# Fitting a helical minibinder to a ubiquinol-cytochrome C chaperone

How does a small protein grip a surface where oily side chains lie among charged ones? Burying leucines and aromatic rings pays, but burying a charge without a partner costs. That is the problem posed by this site on the ubiquinol-cytochrome C chaperone from Hyphomicrobiales.

The target sequence, possibly one domain of the protein: MRAPEPPLQLYEAIVAQARQPVFYTDFAVADDVEGRFEMIVMHLVLVLDRMQQLGDEGRAAGQSLFNLFFRDMDRSLREMGTGDLVVPKRIRKMAENVYGRADVYRAALAAEDMVALASAVERNVRPAAPGAAEGLARYMSENCRALRSHDFDALAQGRIDWVTPATMASA

The starting binder, 83 residues long: MTKKEHLEEQKENLEKAEKALEEYKKTKDEYEKAEAAYEIIRAVSSVFMFGFLFGGSDDDDEVDELYSKLKALAEELEAASPD

Predicted starting complex, target first:
Amino acid sequence: MRAPEPPLQLYEAIVAQARQPVFYTDFAVADDVEGRFEMIVMHLVLVLDRMQQLGDEGRAAGQSLFNLFFRDMDRSLREMGTGDLVVPKRIRKMAENVYGRADVYRAALAAEDMVALASAVERNVRPAAPGAAEGLARYMSENCRALRSHDFDALAQGRIDWVTPATMASA
Amino acid sequence: MTKKEHLEEQKENLEKAEKALEEYKKTKDEYEKAEAAYEIIRAVSSVFMFGFLFGGSDDDDEVDELYSKLKALAEELEAASPD
């Protein structure tokens, strides 16, 4: 059996959610290349973590999803005018950042350690609104829980019921 | 595709990365150097994600060894690069 096709619909769902204006207005994440990258990585890690739990089929599709993300990083840099000779150095730094985020976010989510998760969000995403790092950490944890109800077919079709982000804990 | 088949695929990535590093060191053409560097980074990234998705329970030693070898290759590339 050939490797599964990249889950383009899933990747597009991740990007679409990461671009929701609320993150850049209410949470005051910087609306620039770096802030948008951090939000894509945040959502990517949540989905990859779920796919890891869906057996070898899910893990294989997760590999394909990451490969698609990797190619998108390359394409985006070149479209912004990054020279061909510079792209490998830039891609290396971006990839290393993804590895660090993936490890830290997954560890904090698995431990249900909200303090560690909020601290990682503060360092990586640096949302400027008061309480925003804690709000994003809750958003991540709630999505981690919500994703447990999503099977492989739902994810492959990009059918994700994302949690509505809020800067304040609901009463 | 099984975890074992994916592991063999990542061993092939290690071989590709090793060959790309040799090309990086041999060639004087800057575009060929950049292409080789890109292949090494792609392979390291692929192996990292394999570990992220498939690691954490059984046969972690083999995954860890593979990842260590590719990280060493990435460090060799950095040392061979002025930047």

Every structure and outcome here is computed rather than measured, and real binding may differ. Helix 2 of the binder supplies most of the contacts, flanked by helices 1 and 3. Each candidate is compared with the template, the best design so far.

## The flanking helices and the middle of helix 2

Problem: Binder Gln10, in helix 1, grazes target Gln63, and the backbone of Ala74, in helix 3, hydrogen-bonds to target Arg92. Is Q10Y+A74S predicted to be affinity-enhancing, affinity-reducing or affinity-neutral?

Solution: Strongly affinity-reducing, in the prediction. No reliable bound arrangement emerges, so there are no contacts to explain the loss, and neither mutation can be singled out.

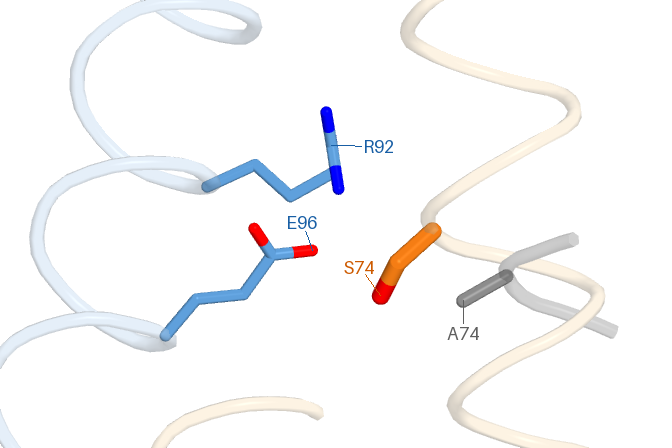
A74S beside target Arg92 and Glu96, with the old side chain gray, the new one orange and target residues blue. Dashes in these pictures mark polar contacts in a single prediction; the text goes by what most predictions agree on, which may be fewer bonds.

Problem: Binder Arg42, midway along helix 2, rests against target Phe70. What is the predicted effect of R42L on binding?

Solution: Negative. Leucine still meets Phe70, so the contacts leave this unexplained. Arginine's long stem and flat charged tip may suit the ring better than a short branched chain.

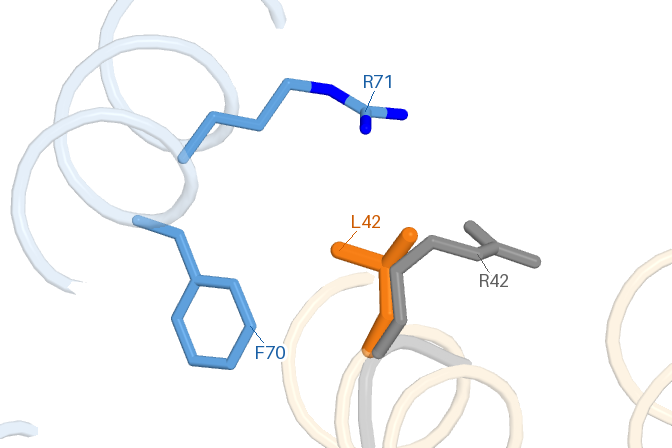
R42L with target Phe70 and Arg71.

## The early turns of helix 2

Problem: Binder Tyr31 lies against Asp84 and Leu85 in a target loop. In the model, does Y31W tighten or loosen the complex?

Solution: It tightens the modelled complex, and Y31W enters the template. Curiously, Trp31 holds no steady target contact, while binder Glu35 gains a salt bridge to target Arg78. The benefit may therefore be indirect.

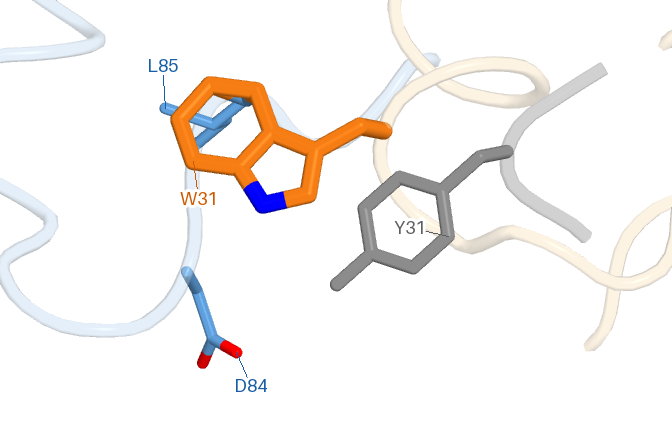
Y31W beside target Asp84 and Leu85.

Problem: Binder Glu35 now pairs with target Arg78, and binder Glu78, in helix 3, with target Arg92. Which way does predicted binding move with E35K+E78L?

Solution: Sharply downward. Lys35 finds no lasting partner and Leu78 only brushes Arg92. Binder His6 gains contact with target Gln63, but binder Ser45 and Leu53 lose their packing on target Tyr99 and Leu48, respectively. Breaking two salt bridges is a plausible cause, though their shares cannot be separated.

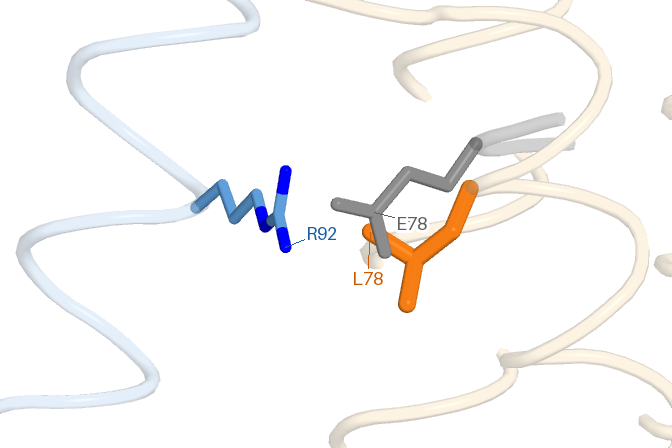
E78L near target Arg92, with the old binder laid onto the new pose.

Problem: Binder Ile41, in helix 2, nestles against target Ile91 and Arg92. Does the model class I41T as affinity-enhancing, affinity-reducing or affinity-neutral?

Solution: Affinity-reducing, by a large predicted margin. Thr41 keeps both neighbours and touches target Phe70, but binder Glu35 loses its salt bridge. Threonine is smaller and brings a hydroxyl, probably a poor match for these greasy surroundings.

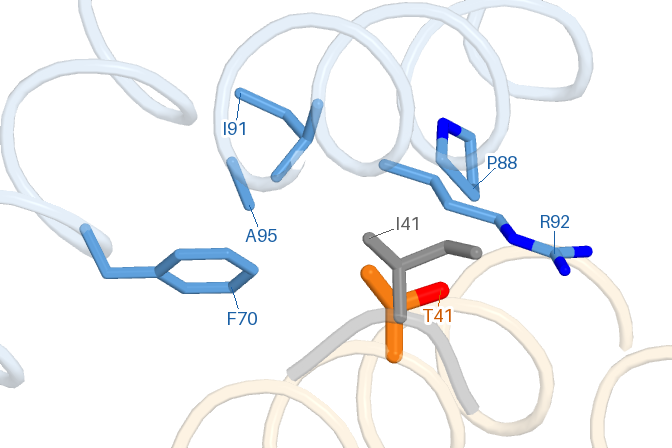
I41T among target Phe70, Pro88, Ile91, Arg92 and Ala95.

Problem: Return to binder Ile41, against target Ile91 and Arg92. What verdict describes the expected effect of I41F on binding?

Solution: Negative, and strongly so. Phe41 meets target Pro88 and Arg92 but leaves Ile91, and extra packing by binder Leu53 and Glu78 does not compensate. Since smaller and larger replacements both lose, this spot seems to select for shape as well as greasiness.

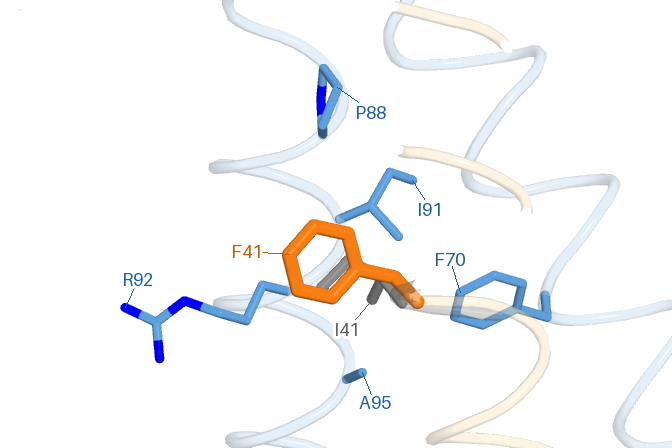
I41F among target Phe70, Pro88, Ile91, Arg92 and Ala95.

Problem: Binder Glu35 bridges to target Arg78, while binder Tyr67, in helix 3, skims target Tyr99. Does E35R+Y67H tighten or loosen the modelled complex?

Solution: It loosens the modelled complex greatly. Neither new residue keeps a steady target contact. Both candidates with a positive charge at position 35 fare badly, which suggests repulsion from Arg78, but each carries a second mutation.

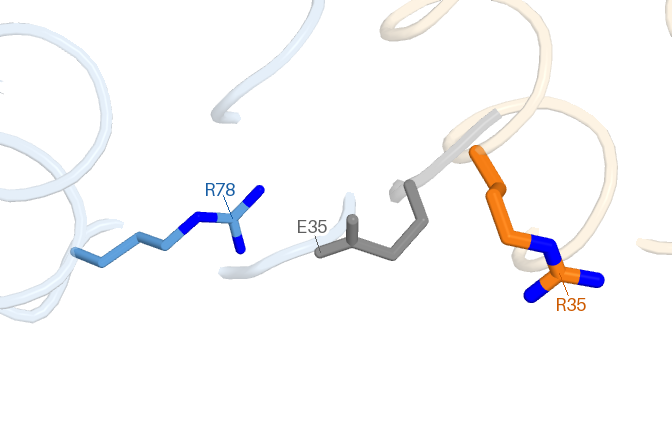
E35R near target Arg78.

## The later turns of helix 2

Problem: Binder Phe52, near the end of helix 2, touches target Ala102 and Arg106, and its backbone hydrogen-bonds to Arg106. In which direction does F52W move predicted binding?

Solution: Upward, and F52W joins the template. Trp52 keeps those contacts, reaches target Val45, Leu48 and Asp49, and adds hydrogen bonds to Asp103 and the backbone of Ala102. The indole likely suits this partly polar pocket because it offers both a broader ring and an NH donor.

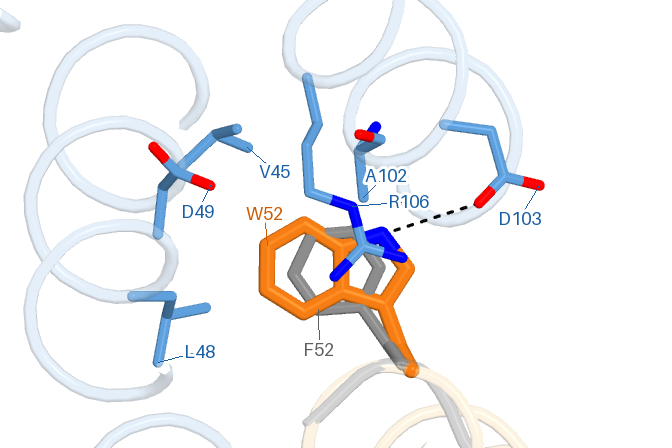
F52W among target Val45, Leu48, Asp49, Ala102, Asp103 and Arg106.

Problem: Binder Ser45 sits against target Phe66, Phe70 and Tyr99, hydrogen-bonding to Tyr99 through both side chain and backbone. How would you categorise S45A for predicted affinity: enhancing, reducing or neutral?

Solution: About neutral in the prediction, so the template keeps serine. Ala45 retains all three aromatic neighbours and the backbone bond, and binder Val44 gains packing on Tyr99. The hydroxyl appears dispensable.

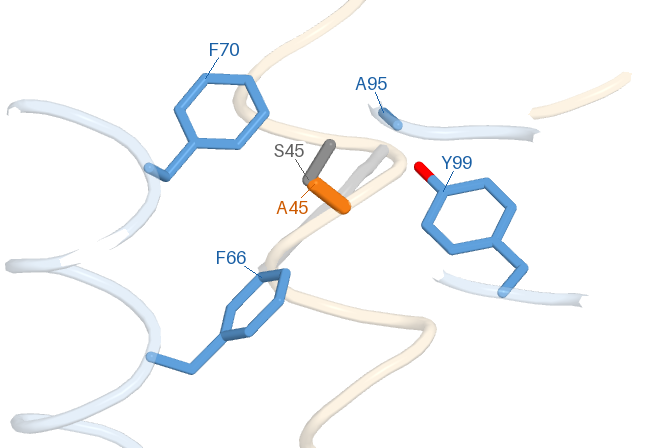
S45A with target Phe66, Phe70, Ala95 and Tyr99.

Problem: Binder Ala43, in helix 2, has no steady contact with the target. What does A43G do to computed binding?

Solution: Negative, heavily so. Gly43 also makes no steady contact, yet the binder adopts a different pose. Glycine favors helices much less than alanine does, so it may unsettle the helix that presents the binding residues.

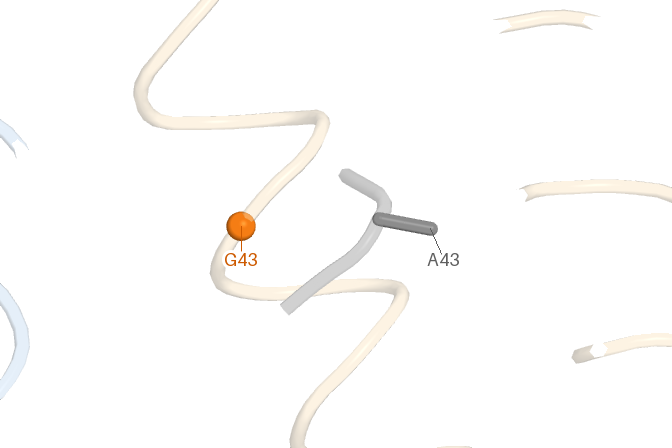
A43G, with the old binder laid onto the new pose and no target residue close enough to draw.

## Around target Gln63 and Tyr99

Problem: Binder Gln10 makes only glancing contact with target Gln63. Does the model have Q10H tightening or loosening the complex?

Solution: It loosens the modelled complex. His10 touches Gln63 just as lightly, so the contacts offer no explanation.

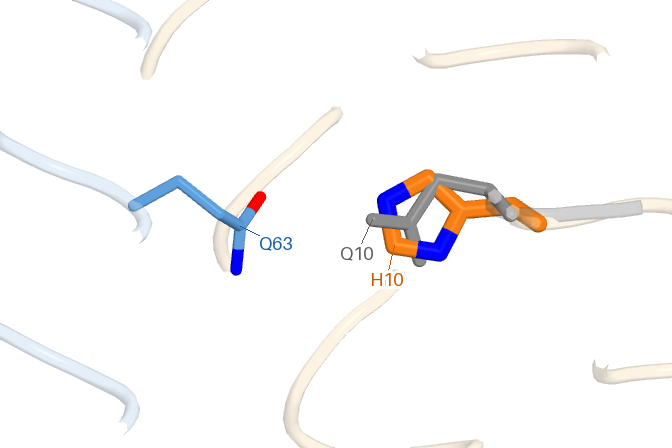
Q10H beside target Gln63.

Problem: In the present template, binder Trp31 leans on target Leu85, and binder Ser45 meets target Phe66, Phe70 and Tyr99. Where does predicted binding go with W31V+S45M?

Solution: Downward. Val31 scarcely reaches Leu85. Met45 extends to target Ala95 and Val98 but forfeits the hydrogen bonds to Tyr99, and binder Ile41 loses target Pro88. Methionine may crowd a space that suits serine or alanine, though the smaller residue at 31 could also be responsible.

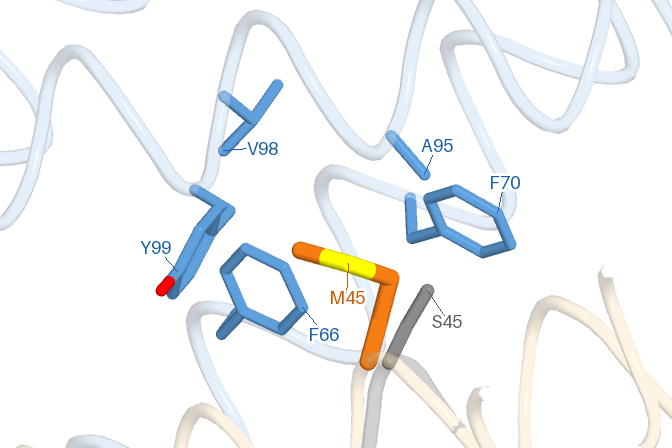
S45M among target Phe66, Phe70, Ala95, Val98 and Tyr99.

Problem: Binder Leu53, at the end of helix 2, lies across target Arg59, Gly62 and Gln63, with a backbone hydrogen bond to Arg59. Is L53A expected to enhance affinity, reduce it or leave it alone?

Solution: It is expected to reduce affinity severely, and the model finds no convincing placement for the binder. Leucine probably anchors this end by filling the hollow over Gly62, which a methyl group cannot do.

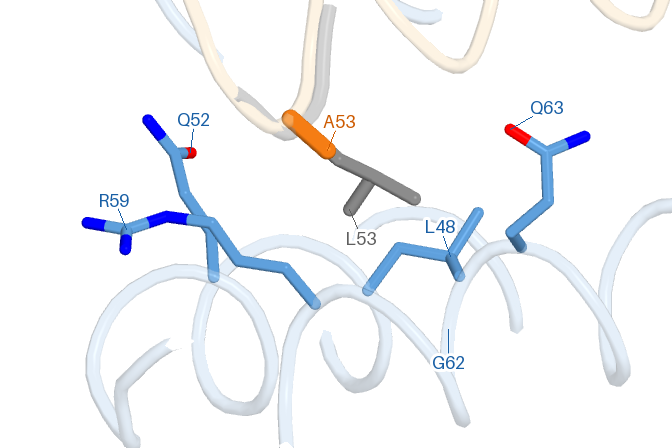
L53A with target Leu48, Gln52, Arg59, Gly62 and Gln63.

## Along the contact face of helix 2

Problem: Binder Trp31 rests on target Leu85, and binder Val44 just grazes target Tyr99. What, is the predicted effect of W31Y+V44Y on binding?

Solution: Positive, and both mutations enter the template. The restored Tyr31 meets target Asp84 and Leu85, while Tyr44 packs against Tyr99. Binder His6 gains contact with target Gln63 and hydrogen bonds to Ser64 and the backbone of Ala60, although binder Glu78 loses its salt bridge to target Arg92. The new aromatic pairing is a plausible cause, especially as tyrosine at 31 earlier trailed tryptophan, but no candidate isolates V44Y.

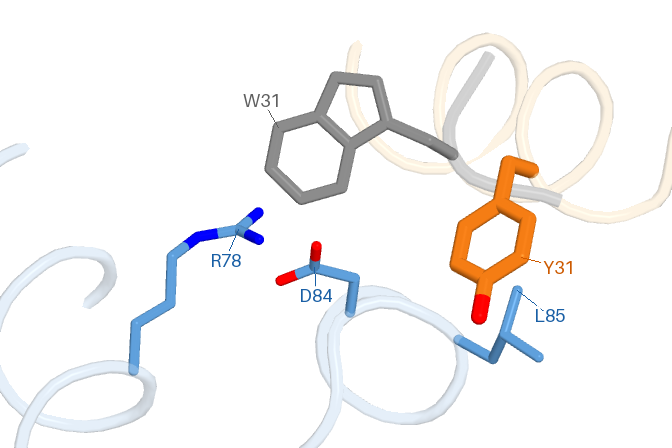
W31Y near target Arg78, Asp84 and Leu85.

Problem: Binder Arg42 still lies on target Phe70. In the model, does R42K make the complex tighter or looser?

Solution: Looser, in the model. Lys42 keeps Phe70, and binder Ala34 and Tyr44 gain contacts with target Asp84 and Glu96, respectively, but binder His6 loses its newly gained contacts. Since leucine and lysine both fall short, neither packing nor charge alone seems to replace arginine's flat guanidinium group.

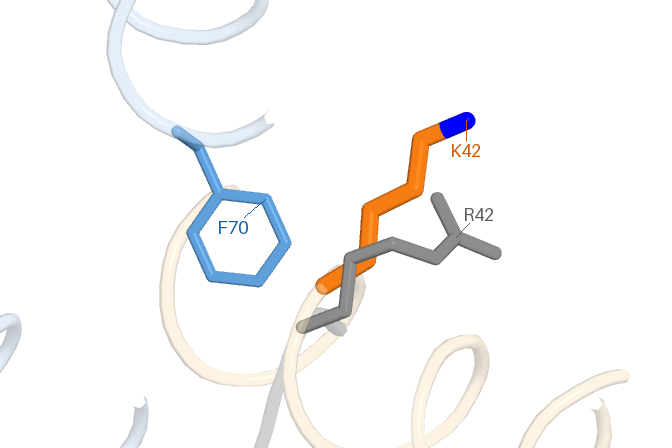
R42K against target Phe70.

## What the target asks of a binder

The best design is the template produced by W31Y+V44Y. With position 31 back at tyrosine, it differs from the start only by V44Y+F52W. It is predicted to bind far better than the starting binder, with a confidently modelled interface.

Its sequence: MTKKEHLEEQKENLEKAEKALEEYKKTKDEYEKAEAAYEIIRAYSSVFMFGWLFGGSDDDDEVDELYSKLKALAEELEAASPD

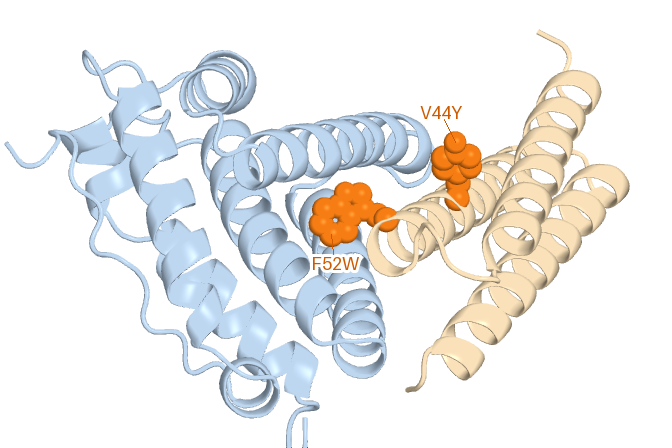
The final complex, with the target pale blue, the binder pale orange and the side chains that differ from the start as orange spheres.

The predictions favor an intact helix 2 with closely fitted side chains. They favor isoleucine at binder position 41, against target Pro88, Ile91 and Arg92, and arginine at 42, over target Phe70. Position 45 accepts a small serine or alanine among the target's aromatic rings, and tyrosine at 44 appears to suit target Tyr99. At the helix end, they favor tryptophan at 52, for packing and hydrogen bonds around target Ala102 and Asp103, and leucine at 53, over target Gly62.

More tentatively, they favor an aromatic residue at binder position 31, near target Leu85, and keeping glutamate at 35 and glutamine at 10. They disfavor glycine at 43, threonine or phenylalanine at 41, leucine or lysine at 42 and alanine at 53. A positive charge at 35 and methionine at 45 are suspect too, though each appears only alongside another mutation.